Q: The target is the ATP-binding protein of a dipeptide ABC transporter from Bacillales.

Target sequence: MGTEQSTVLRVRDLHVQVNNQKGHSTLVQDINFDLKRGQVLGLIGESGCGKTVTSMSILQTLDPKTTKVEGSIALRGRELNGLADKEMRKIRGKDIAYIMQNPMNAFTPVFTIGQQMTESIRSHTSFSKKQAKELATEALHHVNLPHPAKLLHSYPFQLSGGMLQRVMIAIASCLKPAILIADEPTTALDVYNQKTVLKYLDGMRSDFGTAILLISHDLGVIAEMADEVAVMQNGRIVENRDVFQLFDEPKHEYTKKLLSARLTLPVDQLAT

Starting minibinder sequence: LIFPLPKERQERYRRLNARLERLLEKYAGSYTPETDPAIVEAIARDLKENFPDDFNDDNFEELKPVVRQLMLIHAAQ

The two are predicted to dock like this:
Amino acid sequence: MGTEQSTVLRVRDLHVQVNNQKGHSTLVQDINFDLKRGQVLGLIGESGCGKTVTSMSILQTLDPKTTKVEGSIALRGRELNGLADKEMRKIRGKDIAYIMQNPMNAFTPVFTIGQQMTESIRSHTSFSKKQAKELATEALHHVNLPHPAKLLHSYPFQLSGGMLQRVMIAIASCLKPAILIADEPTTALDVYNQKTVLKYLDGMRSDFGTAILLISHDLGVIAEMADEVAVMQNGRIVENRDVFQLFDEPKHEYTKKLLSARLTLPVDQLAT
Amino acid sequence: LIFPLPKERQERYRRLNARLERLLEKYAGSYTPETDPAIVEAIARDLKENFPDDFNDDNFEELKPVVRQLMLIHAAQ
């Protein structure tokens, strides 16, 4: 129904500041964007430009002792900024899922996959241990992992990086979140596993209407997956446009530099 | 999965991971994979003492083989 029903996340005037023993720093400022149902928004920029800080602000996971988050972060009209942790716990992992870059860093090596999946599910639901185990098994099956019940008893170090990535996707998708934040989801993967991950992400938006905030430095990934692209520099979004317009007609000088530096010599332009 | 757990659990698991890495490194130079159950016992006991919410008498014996496998992997590097 109109534009209001298509918007899942509305970020307005987001400012994040850190205050530590070295003094005060502004990490991001004046951040504004929307995520729409079934939309992929690519978020690009150099390392340290504020992409992860923006993600952590949405999730409300920044340390409140050292960081101040100002502005509005509304999930389906509900303000998230300043929610008590008890209330945010009902949202994290259920309504907003997160995939981190290195899957090994997402797991605690002394606990089984099953222990960690069921703990995550139960942290965000009222499921019993048995219900959580059943959902975890189903989730592993959906990402085409063999012998899901056996995998629940495996430790993270017993799985390949590609298998761990699929486990991470399985738990991120199993509660059918409104939003997925995917932080460099393919950067550490070979070409085959990269293609597989992107296929599962595409399935989430097409099958469940999940909105995806896709953080990647790989312009090929962005070109393949994103509908719109937001370009970050020095804690600010300097350009946010349709993916085709961004690649064909970049406006901001930083965007032009980023695209020319990241796009190696196009074969078509050299082959004549 | 560390995220999306409550903050206290995330912080505890980050401390656990950091301590485990330090213990594996501490013993790497003196570890023989098949012959040194004393190192596995020492690491497992340290984890139990420092992370009592996660490790107790009921699961201590299950922790040892996991620690052993992590030591073997770490020592092979």

A: All structures and binding effects here come from computation, not measurement.

Q: For predicted binding, is the binder substitution R12E an upgrade or a downgrade?

A: Neither; a sideways move. Position 12, in the first helix, has no stable target contact with either charge, which may explain the indifference. The starting sequence remains the working design, the one each candidate builds on and is compared with.

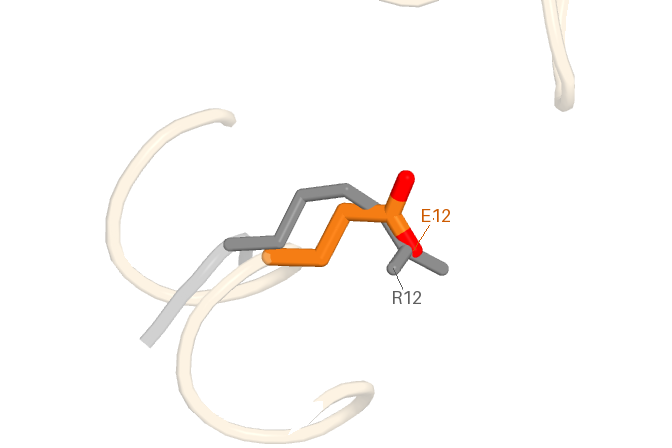
R12E, with no target residue near enough to draw; close-ups show old side chains in gray, new ones in orange and target residues in blue. These views use one predicted model apiece and draw its polar contacts as dashes; the discussion ignores those that don't recur across predictions.

Q: Would R9F with L63K be a gain or a loss?

A: A predicted loss, so neither is kept. In the first helix, F9 still touches target E119 but cannot form arginine's salt bridge, though binder R12 picks one up. In the third helix, K63 trades leucine's nonpolar contact with target V110 for a hydrogen bond to its backbone. Either change could be responsible.

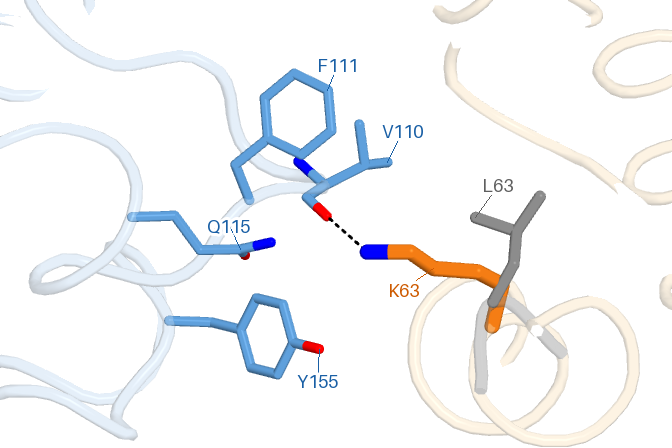
L63K beside target V110, F111, Q115 and Y155.

Q: Does the Y31F candidate bind less or more avidly than the working design?

A: More avidly, by prediction, and it becomes the working design. This loop residue loses its hydroxyl, but neither ring holds a steady contact with the target, so the contacts don't explain the gain.

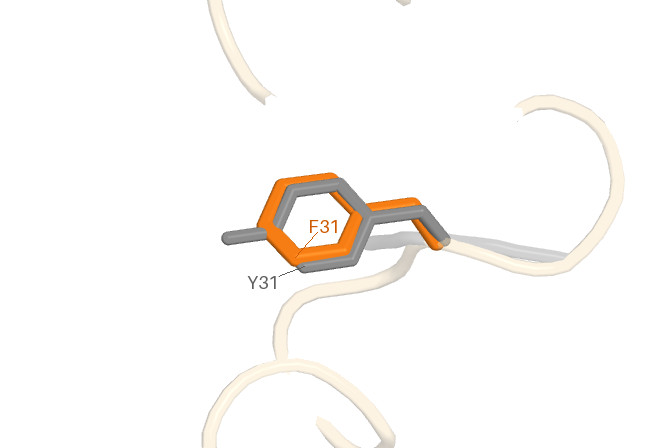
Y31F, with no target residue near enough to draw.

Q: Would L5M tighten or loosen the grip?

A: Loosen it greatly, in the model, so leucine stays. In the N-terminal loop, L5 rests against target E119, whereas methionine only grazes target R89. Binder F3 also shifts from target L59, R92 and Y98 to F107 and I171. The branched leucine may help seat the whole loop.

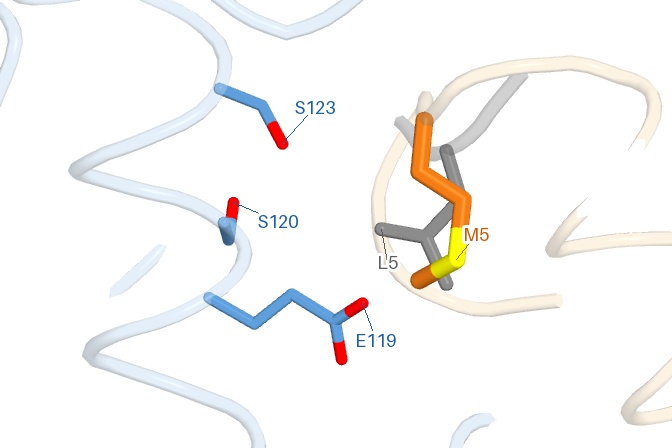
L5M near target E119, S120 and S123.

Q: What's R9E likely to do to binding?

A: Likely diminish it, and it is dropped. The salt bridge to target E119 gives way to two negative charges close together, and binder F3 loses target L59 and R92. A positive side chain appears to suit this spot.

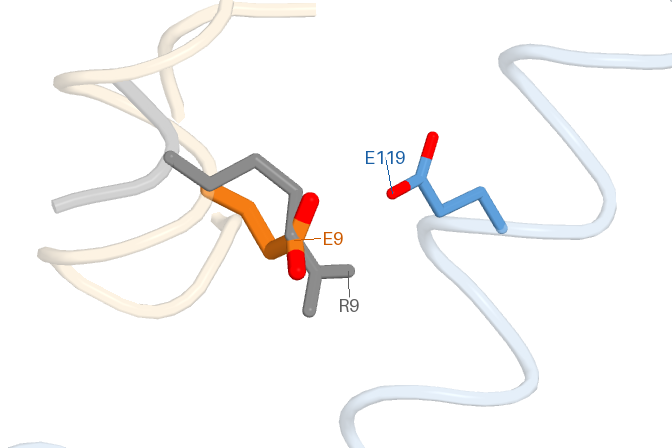
R9E beside target E119.

Q: Does L1N retain, exceed or fall short of the working design's binding?

A: It is predicted to fall short and is set aside. The N-terminal leucine lies against the target's nonpolar M168 and I171, while polar asparagine only brushes target M100, N105 and A106. Binder F3 again leaves target L59, R92 and Y98. Losing a hydrophobic anchor plausibly unsettles the loop.

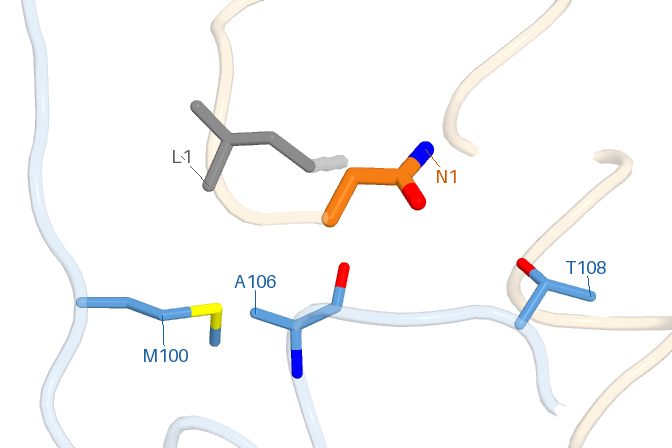
L1N near target M100, A106 and T108, with the old binder laid onto the new pose.

Q: Is L63P an upgrade or a downgrade?

A: A large predicted downgrade, and it is not kept. Leucine sits against target V110, but with proline the model gives no reliable placement, so new contacts can't be described. Proline lacks a backbone NH and may disturb the third helix.

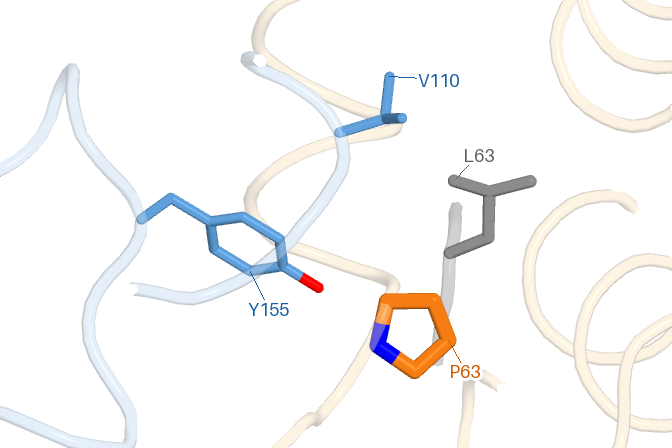
L63P near target V110 and Y155.

Q: Would L1Y with E8A be a gain or a loss?

A: A heavy computed loss, so both are discarded. Y1 meets target A106 in place of leucine's partners, M168 and I171. In the first helix, alanine gives up the salt bridge that E8 makes with target R89 in the working design. A poorly fitting ring and a missing charge could both contribute.

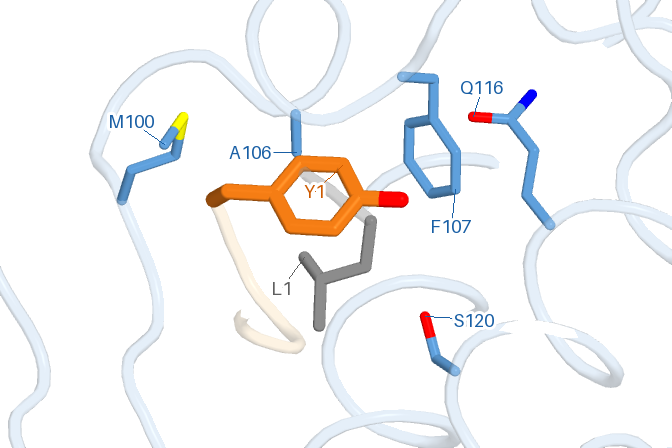
L1Y near target M100, A106, F107, Q116 and S120, with the old binder laid onto the new pose.

Q: With L63K alone, is binding less or more avid?

A: Less avid, as modelled, so L63 stays. Lysine again hydrogen-bonds to the backbone of target V110, and binder F55 loses target F111. The polar bond seems a poor exchange for hydrophobic packing. This substitution could account for the earlier loss alongside R9F, whose own effect remains unknown.

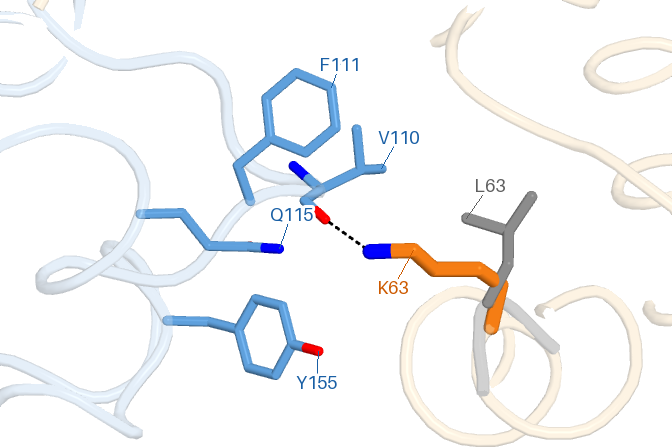
L63K beside target V110, F111, Q115 and Y155.

Q: Would E8D with L16I tighten or loosen the grip?

A: Loosen it sharply, the prediction says, and neither is carried forward. Both lie in the first helix. Aspartate keeps the charge but loses the bridge to target R89, perhaps for lack of reach. Isoleucine keeps target F111 but loses V110. Both new residues also tend to suit helices less well, and their effects can't be separated.

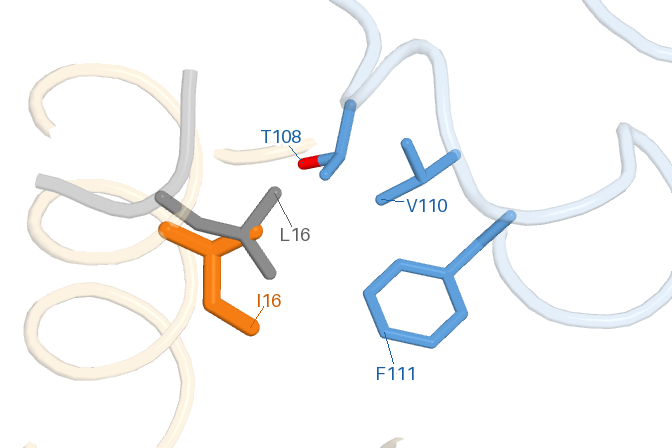
L16I near target T108, V110 and F111.

Q: What's L5W likely to do?

A: Likely diminish binding a great deal, so it is dropped. Tryptophan keeps target E119 and adds S120, but binder I2 loses its backbone hydrogen bond with target A106, and binder Y13 its packing against E119. As with methionine, a different shape here seems to disturb neighboring contacts.

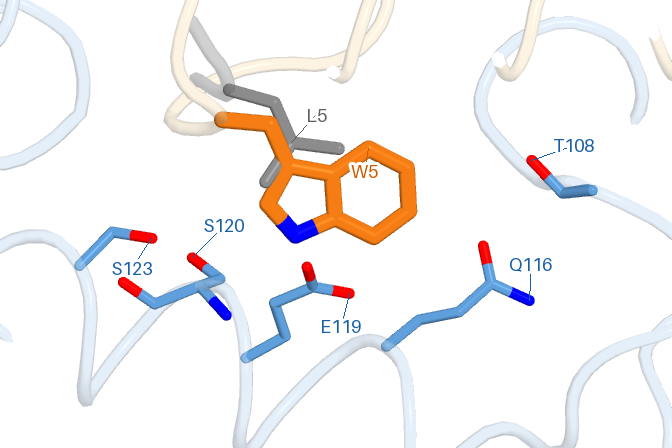
W5, from L5W, among target T108, Q116, E119, S120 and S123.

Q: Does P4Y retain, exceed or fall short of the working design's binding?

A: It exceeds it in the prediction and becomes the working design. In the N-terminal loop, proline leans on target H124. Tyrosine preserves the backbone hydrogen bond to H124, reaches target G93, A97, S120, I171 and A172, and hydrogen-bonds to the backbone of target Y98. The ring apparently fills a largely nonpolar pocket that also offers its hydroxyl a partner.

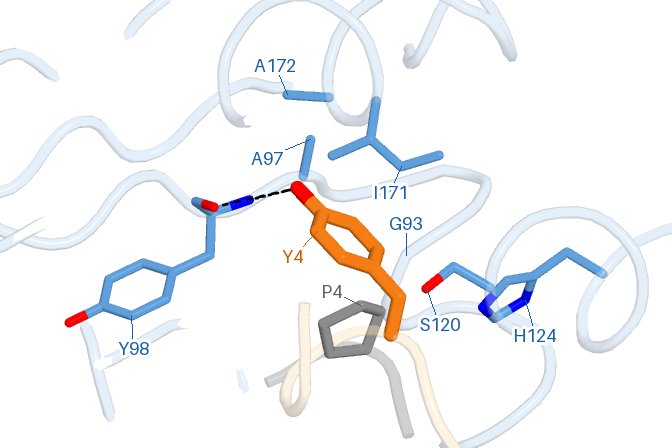
P4Y among target G93, A97, Y98, S120, H124, I171 and A172.

Q: Is Y13L with R19Q an upgrade or a downgrade?

A: A predicted upgrade, and both join the working design. In the first helix, Y13 touches target F111 and E119 and hydrogen-bonds to the latter, while leucine only skims target T108 and F111. Position 19, in the same helix, has no lasting target contact before or after. The contacts don't account for the gain, and neither substitution can be credited alone.

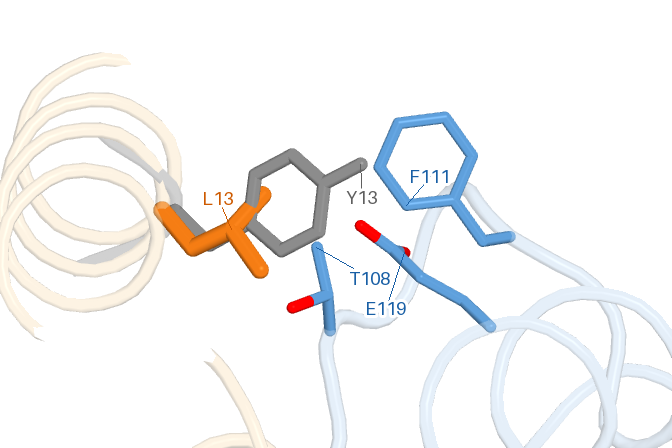
Y13L near target T108, F111 and E119.

Q: Would L5S be a gain or a loss?

A: An expected loss, so it is not kept. The small, polar serine makes only glancing contact with target E119 and S123, and binder L1 swaps its backbone hydrogen bond from target A106 to Q116. This again suggests that leucine helps position the loop.

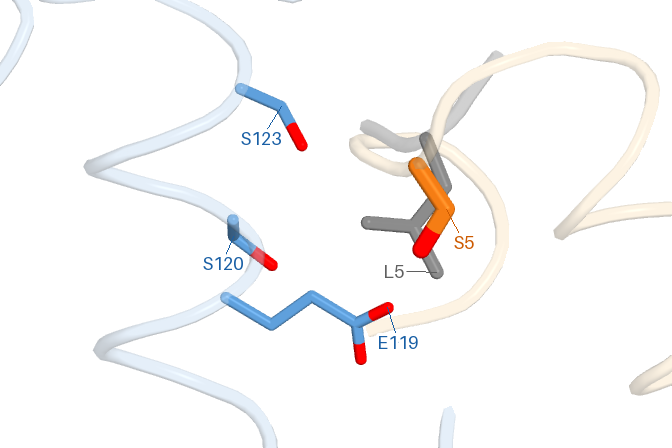
L5S near target E119, S120 and S123.

Q: Does L5E with I73A bind less or more avidly?

A: Far less avidly, by computation, and both are discarded. E5 puts a negative charge beside target E119, where leucine was nestled. In the third helix, alanine hardly reaches target F157, which isoleucine sits against. Repulsion and lost hydrophobic contact are both plausible causes.

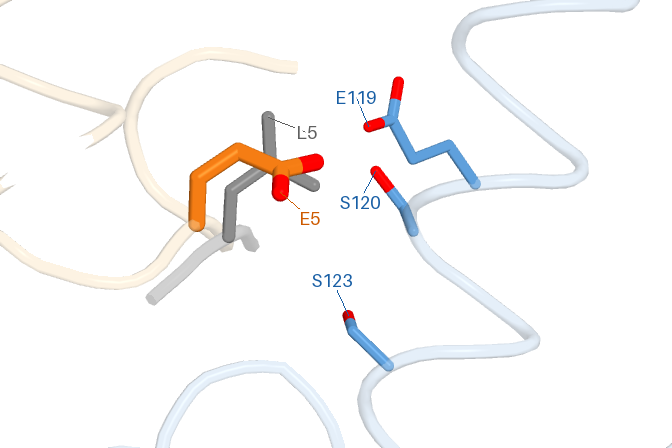
L5E near target E119, S120 and S123.

Q: Which design comes out best overall?

A: The one carrying P4Y, Y13L, R19Q and Y31F. It is predicted to bind far better than the start, with a confidently modelled interface.

Final sequence: LIFYLPKERQERLRRLNAQLERLLEKYAGSFTPETDPAIVEAIARDLKENFPDDFNDDNFEELKPVVRQLMLIHAAQ

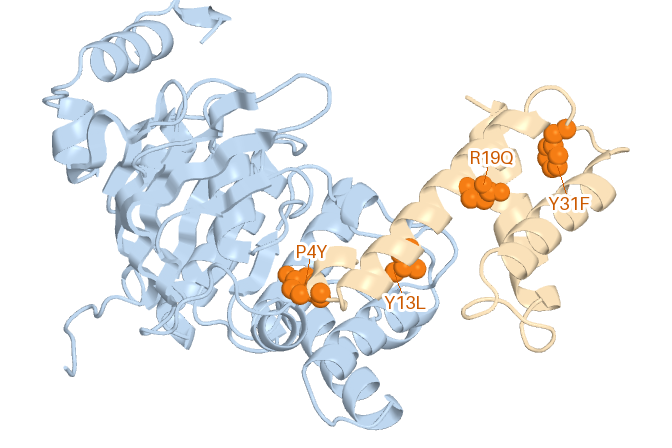
The final complex, with the target pale blue, the binder pale orange and side chains that differ from the start as orange spheres.

Q: What does this target want from a binder?

A: The predictions favor a closely fitted N-terminal loop: leucine at 1 against target I171, the backbone of residues 1 and 2 bonded to target A106, phenylalanine at 3 by target L59, R92 and Y98, tyrosine at 4 in the pocket by target G93 and I171, and leucine at 5. They favor arginine at 9 opposite target E119. Binder L16, F55, L63, V66, L70 and I73 supply hydrophobic cover for target V110, F111 and F157, though among these only position 63 is tested alone.

The predictions disfavor negative charge near target E119, asparagine at 1, lysine or proline at 63, and every replacement tried at 5. Keeping glutamate at 8 looks prudent, although that evidence comes only from paired substitutions.